Researcher: The starting design is a 67-residue minibinder against a molybdopterin biosynthesis enzyme from Corynebacterium, possibly just one domain of it.

Target: MIVVDDRVASGARANRSGDRAVADLGEFVRVLGCTVVEETTQQVSQALDTALESGVDLVLTVGGTGLRTRSVTPECTAARIGMRVSGLETQILLRGLESTPSAGLSRGIVGIVDRGDRRTLIVNAAGSRGAVADAVAVVGPLIGSITEQL

Starting design: MFELYIIIVTDDDDEAISLAAAVAKAAKKQGIEYDPVIKTRSRDGEPISKLPVEIDEDGNPVKVEEN

In silico complex, binder last:
Amino acid sequence: MIVVDDRVASGARANRSGDRAVADLGEFVRVLGCTVVEETTQQVSQALDTALESGVDLVLTVGGTGLRTRSVTPECTAARIGMRVSGLETQILLRGLESTPSAGLSRGIVGIVDRGDRRTLIVNAAGSRGAVADAVAVVGPLIGSITEQL
Amino acid sequence: MFELYIIIVTDDDDEAISLAAAVAKAAKKQGIEYDPVIKTRSRDGEPISKLPVEIDEDGNPVKVEEN
């Protein structure tokens, strides 16, 4: 299975734009959990609400962004966000298009949920290993800036 | 502390395992290592999937037996 195109070099992290603030995020980034839900409005909505209630800074969704009727992740996300971050959507798309024109079929969105005293960024990645790598590669280097603005 | 939550949306258990591994591998490239067991949740708190998943040291998924 294909991994991100920079994995074959031991210095890939140093050769990418991510060698700055993102070089060692493990000291201040924590993954609280990972859950799997089916492609239904009910389950995707419940998972999003649960994640938001936990108070995390970032929710990464993977899958449910294609053209099938069951691909409801963007609609569930849109129902919860109050601010869309179209620049990040564009960055993720552009990165994916370097590998495959199929990246253009994703309807994933990026937006901010404001729950009063807490704001959470939601990032929709398409349901493939490459799309996950692209979304993480875009967002990871920006976590410092995102943290400062949230 | 920047906290991240991952939601994998799929009807296919093998795909869920593969995508969970992909997230772990991508996060590792950013210096973020973690070793969570993947679970599903309904709004009522009942598990929807019965496939707990662990990620081995090479970033590959390992299916954990259910009791």

How does the binder sit?

Modeller: Its first strand slots between two target strands, making backbone hydrogen bonds along target F28 to V37 on one side and D57 to V62 on the other. Binder F2, L4, Y5 and I7 lie against largely hydrophobic surfaces, while binder D11 forms a salt bridge with target R70. The binder's helix rests on target R129, V132 and V136. All structures and effects here are computed, from comparisons of predicted interfaces, and none is measured.

Researcher: What happens when the binder takes L19F and T40S?

Modeller: The variant is predicted to bind worse than the starting design, our baseline. In the helix, binder F19 meets target V62, G127 and S128 just as leucine does, and binder position 40 only grazes the target either way. The contacts don't explain the drop.

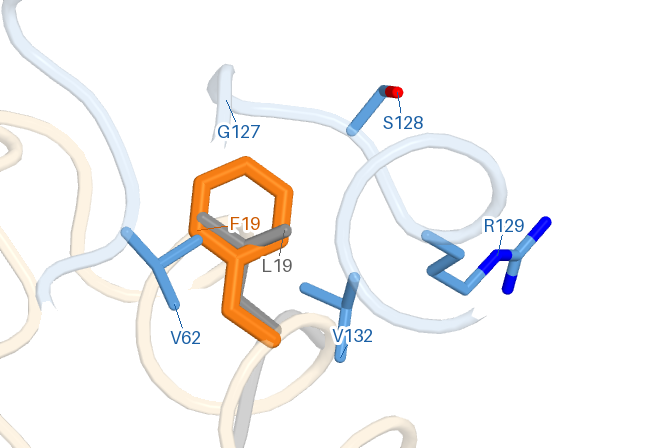
Binder L19F beside target V62, G127 and S128, with the old side chain gray, the new one orange and target residues blue. These views use one predicted model apiece and draw its polar contacts as dashes; only those that persist from model to model count as bonds in the text.

Researcher: How about F2L, V9Q and I38F?

Modeller: The predicted effect is strongly negative, and the pose shifts. Leucine at binder position 2 loses the ring's contacts with target D57, I146 and T147. Binder Q9 adds hydrogen bonds to target G63 and T73, and binder F38 trades target V36 for C34. Poorer hydrophobic filling may contribute, though the mutations can't be separated.

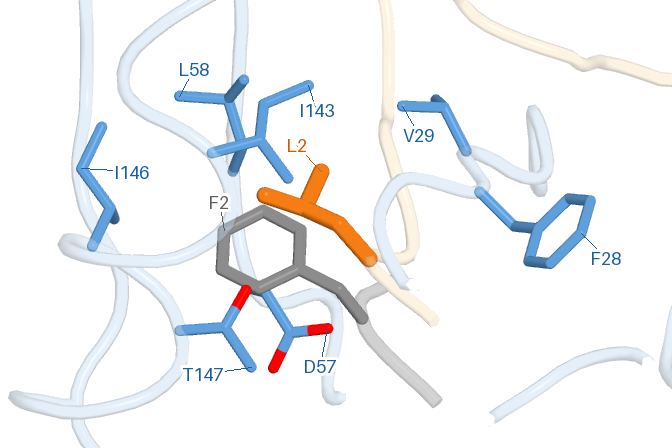
Binder F2L with target V29, L58, I143, I146 and T147.

Researcher: What do I6W, I7M and S18A do?

Modeller: Together they underperform in silico. On the first strand, binder W6 reaches target V31, L60 and V136, while binder M7 gains target V37 and V44 but leaves V59. Binder A18 has no hydroxyl for the hydrogen bond to target R129. That loss, or crowding along the strand, may outweigh the added contact.

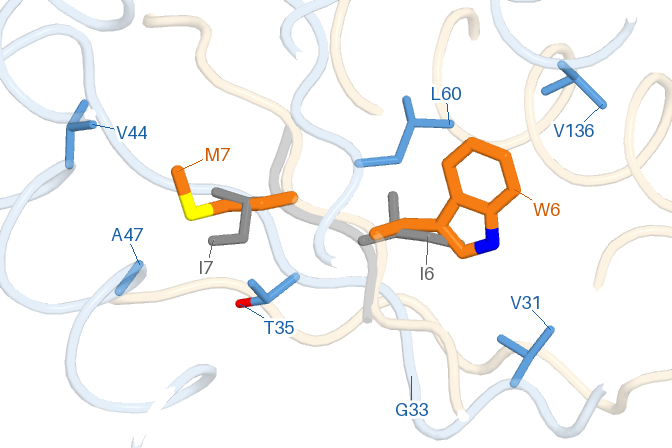
Binder I7M and I6W among target V31, T35, V44, L60 and V136.

Researcher: And V9H with E15N and I48Y?

Modeller: That variant is far less likely to bind, by the model, and its placement is too uncertain to read contacts from. In the baseline, binder E15 and I48 have little or no target contact, whereas binder V9 nestles against target E39, V44 and G63. That makes the bulkier, polar histidine a suspect, but only by inference.

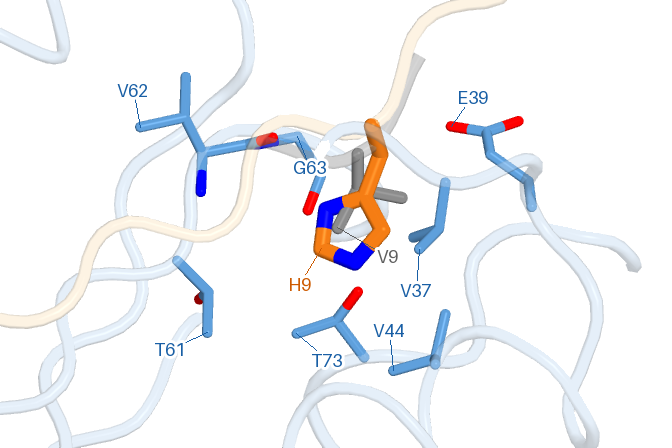
Binder V9H near target E39, V44, V62 and G63.

Researcher: What comes of M1E, K25E and I32T?

Modeller: They are predicted to diminish binding. At the binder's tip, E1 gains a salt bridge with target R30 but gives up methionine's contacts with target F28 and V29. Binder loop residue T32 loses target L25, and binder E25 merely brushes target R129. An exposed charge pair may be poor compensation for lost hydrophobic contact.

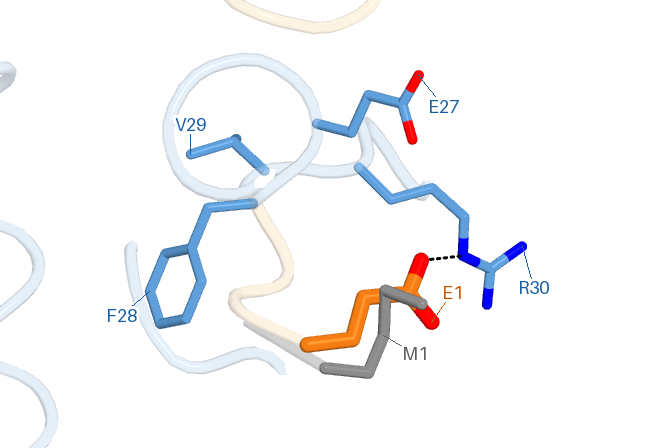
Binder M1E beside target F28, V29 and R30.

Researcher: How does E3N fare alongside S49Q?

Modeller: The predicted effect is about neutral. Binder N3 keeps the strand's backbone bonds, shedding both a salt bridge with target R30 and a like-charge encounter with target D57. Those changes plausibly cancel. Binder position 49 makes no lasting contact with either side chain.

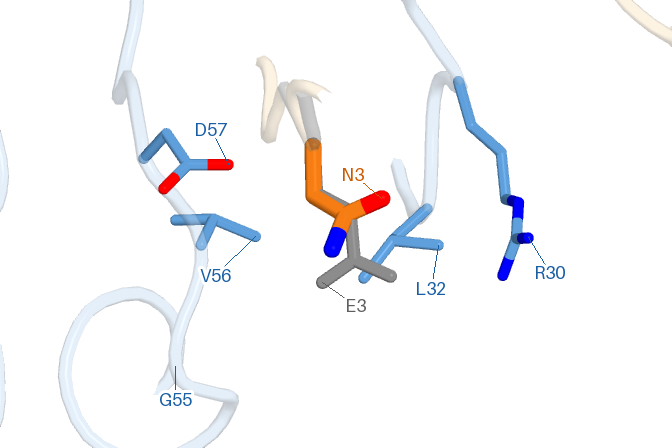
Binder E3N with target R30, L32, V56 and D57.

Researcher: And E3N with Y34F and I38T?

Modeller: This variant outperforms in silico and becomes the baseline, with all three mutations carried forward. Binder N3 behaves as before. In the loop, binder F34 keeps tyrosine's contact with target V31, and binder T38 lets go of target V36. New hydrogen bonds link binder Y5 to target T35 and binder R43 to target Q46. Since E3N makes no clear difference alongside S49Q, the loop mutations may be responsible, perhaps by letting neighbours settle.

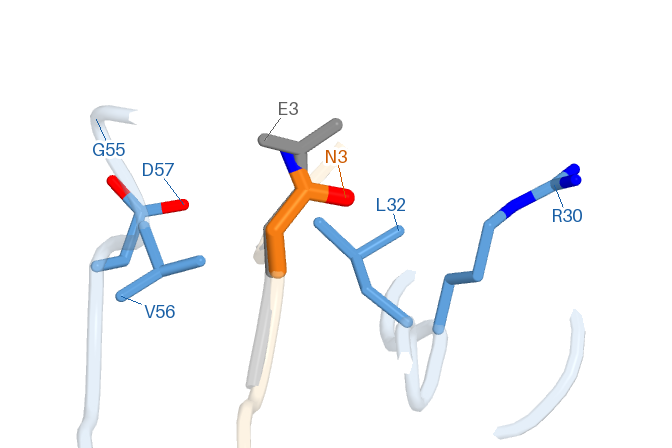
Binder E3N near target R30, V56 and D57.

Researcher: What about S18D and F34I?

Modeller: The pair is predicted to bind worse. Binder D18 replaces serine's hydrogen bonds to target R129 with a salt bridge, and binder I34 still touches target V31. Meanwhile binder Y5 loses target L32 and T35. The charge pairing looks suitable, so the cost may lie in that disturbance of the strand.

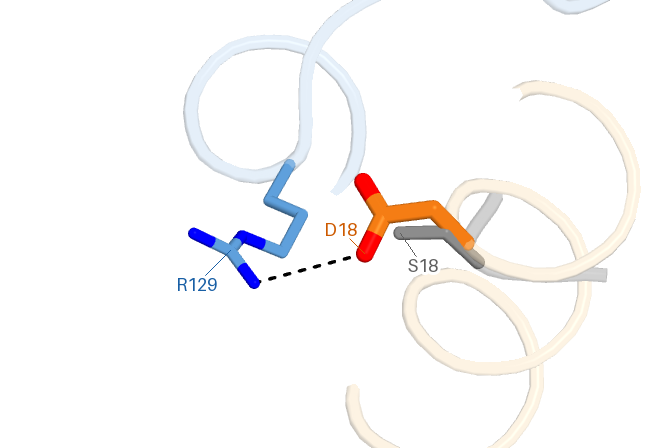
Binder S18D beside target R129.

Researcher: How do Q30N and R43K compare with the baseline?

Modeller: They make the design less likely to bind, by the model. In the helix, binder N30 contacts target L25 in place of G140. On the second strand, binder K43 loses arginine's contact with target V37 and its hydrogen bond to target Q46. Both keep their chemical class, so reach and hydrogen-bond geometry may be what matters.

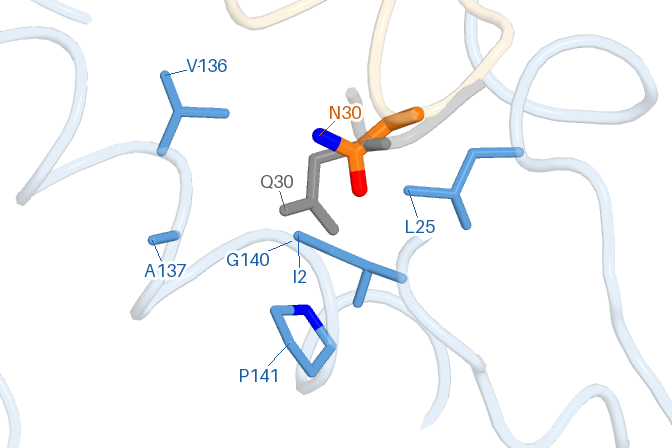
Binder Q30N among target L25, A137, G140 and P141.

Researcher: What is the result of T10H with G31N?

Modeller: Predicted binding is greatly diminished. Binder H10 keeps the backbone bond to target V37. Binder N31 loses glycine's backbone bond to target G26 and touches target V22 instead, while binder Y5 again loses target L32 and T35. Glycine may allow a turn that suits this loop, but the histidine could also be at fault.

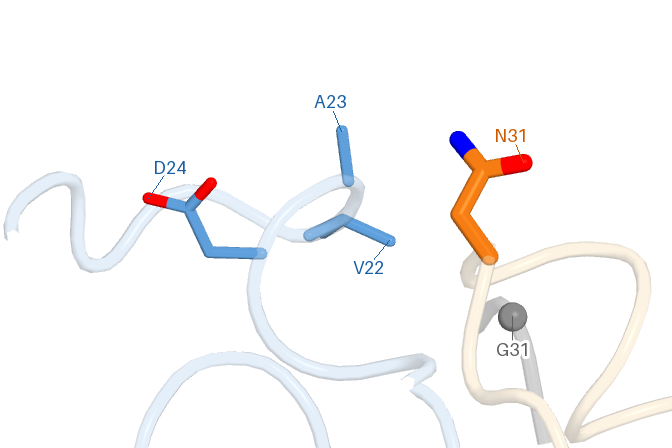
Binder G31N near target V22, A23 and D24.

Researcher: What if the helix takes S18P and V23W?

Modeller: The variant underperforms by a wide margin in silico. Binder P18 gives up the hydrogen bonds to target R129, and proline tends to strain helices. Binder W23 meets target V29 and V31, where valine meets L60 and V132, which suggests the large ring doesn't fit valine's place.

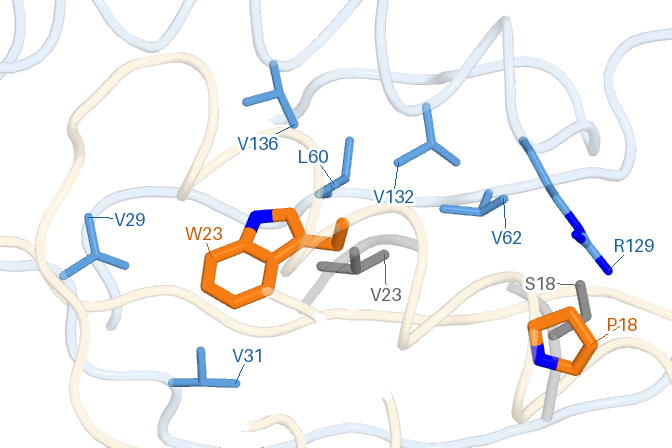
Binder V23W and S18P with target V29, V31, L60, R129 and V132.

Researcher: And D11N, E15S and S42F?

Modeller: Predicted binding is essentially unchanged, so the baseline stays. Binder N11 loses the salt bridge to target R70 but escapes the like charges of target E38 and E39, possibly another even trade. Binder S15 drops a marginal contact with target G127, and binder F42 settles against target V36 without evident benefit.

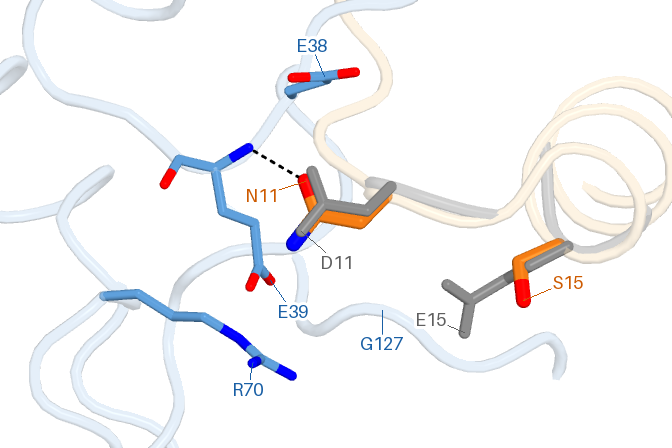
Binder D11N and E15S with target E38, E39, R70 and G127.

Researcher: What do V9A and K39M do?

Modeller: They are predicted to boost binding, and both join the baseline. Binder A9 keeps its backbone bond to target V62 while withdrawing from target V44 and G63, and neighbouring binder I8 now touches target V62. Binder M39 exchanges lysine's hydrogen bonds to target V31 and C34 for nonpolar contact with that cysteine. An uncharged chain may suit this patch, or the strand may seat more easily; neither mutation is isolated.

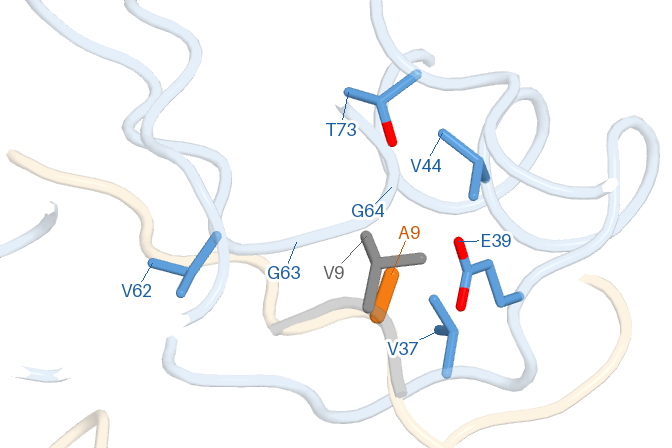
Binder V9A among target E39, V44, V62 and G63.

Researcher: How about I8V, A9K and A22D?

Modeller: That combination is predicted to bind much worse. Binder V8 keeps isoleucine's contacts. Binder K9 stretches along target E39, V44, G63 and G64 to the backbone of target R70, and binder D22 stays by target R129 but loses V132. Charges placed beside hydrophobic side chains may cost more to strip of water than they repay.

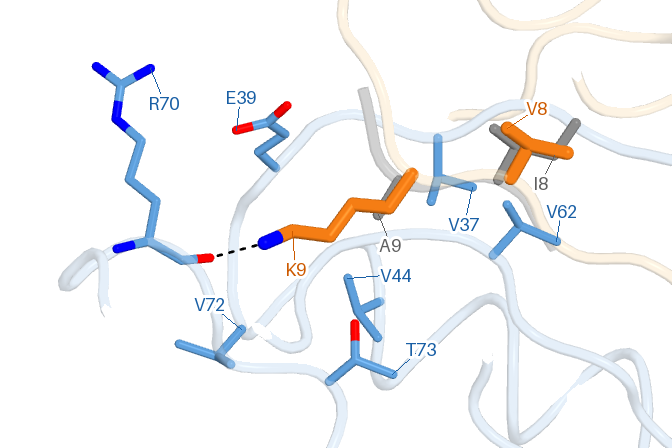
Binder A9K and I8V with target E39, V44, V62 and R70.

Researcher: And I8V with M39F and R43K?

Modeller: The predicted effect is sharply negative. Here the shorter binder V8 loses target V62, and binder K43 lacks the salt bridge that arginine makes with target E38 in this baseline. Binder F39 adds contact with target V36. I8V and R43K each recur in weaker variants, which casts suspicion on both without settling the cause.

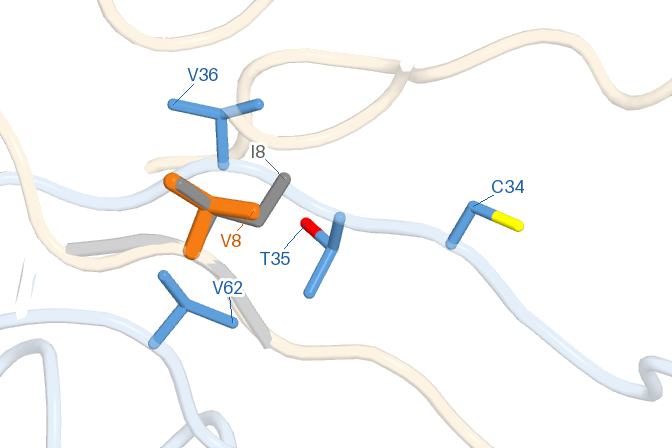
Binder I8V near target T35, V36 and V62.

Researcher: What happens with L4W, A9Y and G45Y?

Modeller: The design is less likely to bind, by the model. Binder W4 swaps target V31 for I143, and its neighbour, binder F2, loses target V29. Binder Y9 spreads over target V37, V44 and G63, while binder Y45 finds no lasting partner. The rings may crowd a strand already flanked on both sides.

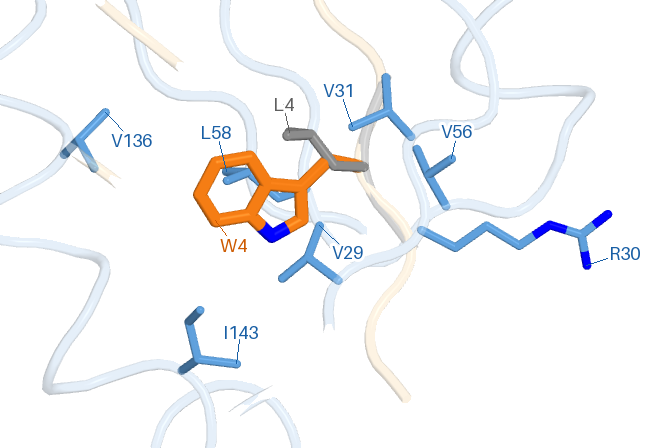
Binder L4W among target V29, V31, L58 and I143.

Researcher: What about L4V and V37F?

Modeller: They roughly match the baseline in silico and aren't kept. Binder V4 loses target V31 but retains V29, L58 and the backbone bonds. In the loop, binder F37 touches target V31 and C34, as valine does. Both positions seem to allow some variation in hydrophobic size.

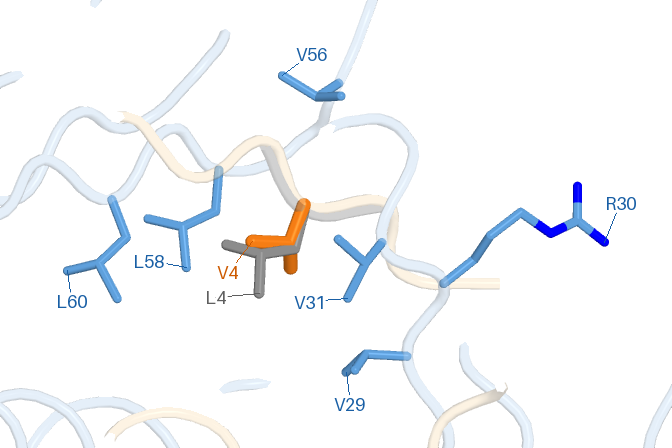
Binder L4V with target V29, V31 and L58.

Researcher: How do E15F and Q30H fare?

Modeller: The variant is predicted to bind worse. Binder F15 gains contact with target G127, and binder H30 moves from target P141 to A137. Glycine offers a ring little hydrophobic surface, and glutamine may suit the helix end better, but the contacts give no firm explanation.

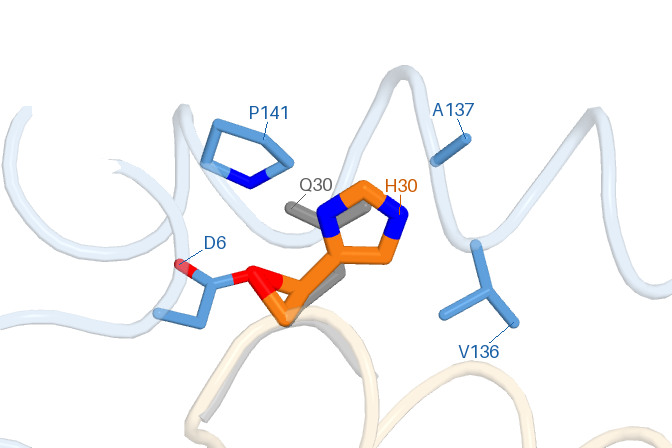
Binder Q30H near target V136, A137 and P141.

Researcher: And the reversions N3E and A9V?

Modeller: The variant is about as likely to bind, by the model, and the baseline stands. Binder E3 restores both the attraction to target R30 and the repulsion from target D57. Binder V9 regains target V44 and G63. This hints that the earlier gains owe more to the loop mutations, although these two reversions could offset each other.

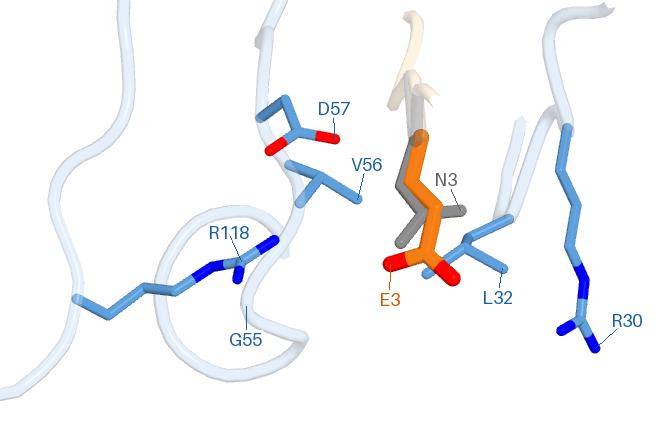
Binder N3E beside target R30, V56 and D57.

Researcher: Which design is best overall?

Modeller: The one carrying E3N, V9A, Y34F, I38T and K39M. It is predicted to bind far better than the start, with a confidently modelled interface.

Final design: MFNLYIIIATDDDDEAISLAAAVAKAAKKQGIEFDPVTMTRSRDGEPISKLPVEIDEDGNPVKVEEN

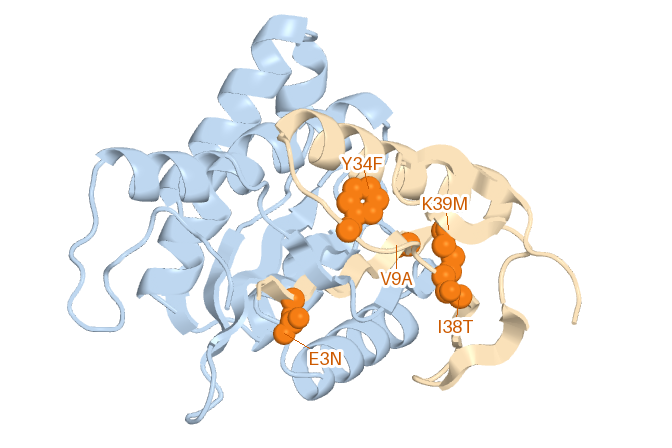
The final complex, with the target pale blue, the binder pale orange and the side chains that differ from the start as orange spheres.

Researcher: What does this target want from a binder?

Modeller: The predictions favor a strand that bonds to target backbone on both sides, through binder positions 2 to 10. They favor keeping phenylalanine at binder position 2, a modest aliphatic side chain at 4, tyrosine at 5 and isoleucines at 6 to 8. Binder position 9 does best small, as alanine or valine, since every larger residue there appears in a weaker variant. The charges at binder positions 3 and 11 seem optional, each facing both an attractive and a repulsive neighbour.

In the binder's helix, the favored set is S18 for hydrogen bonding to target R129, compact hydrophobic residues at 19, 22 and 23 along target V62 and V132, and Q30. Beyond it, the predictions favor binder G31, nonpolar contact with target C34 from binder positions 37 and 39, and binder R43 near target E38.

They disfavor bulky rings added at binder positions 4, 6, 9 or 23, proline in the helix, and charges that displace hydrophobic contact. These preferences are inferred from grouped mutations, and across them extra contacts alone are a poor guide to predicted binding.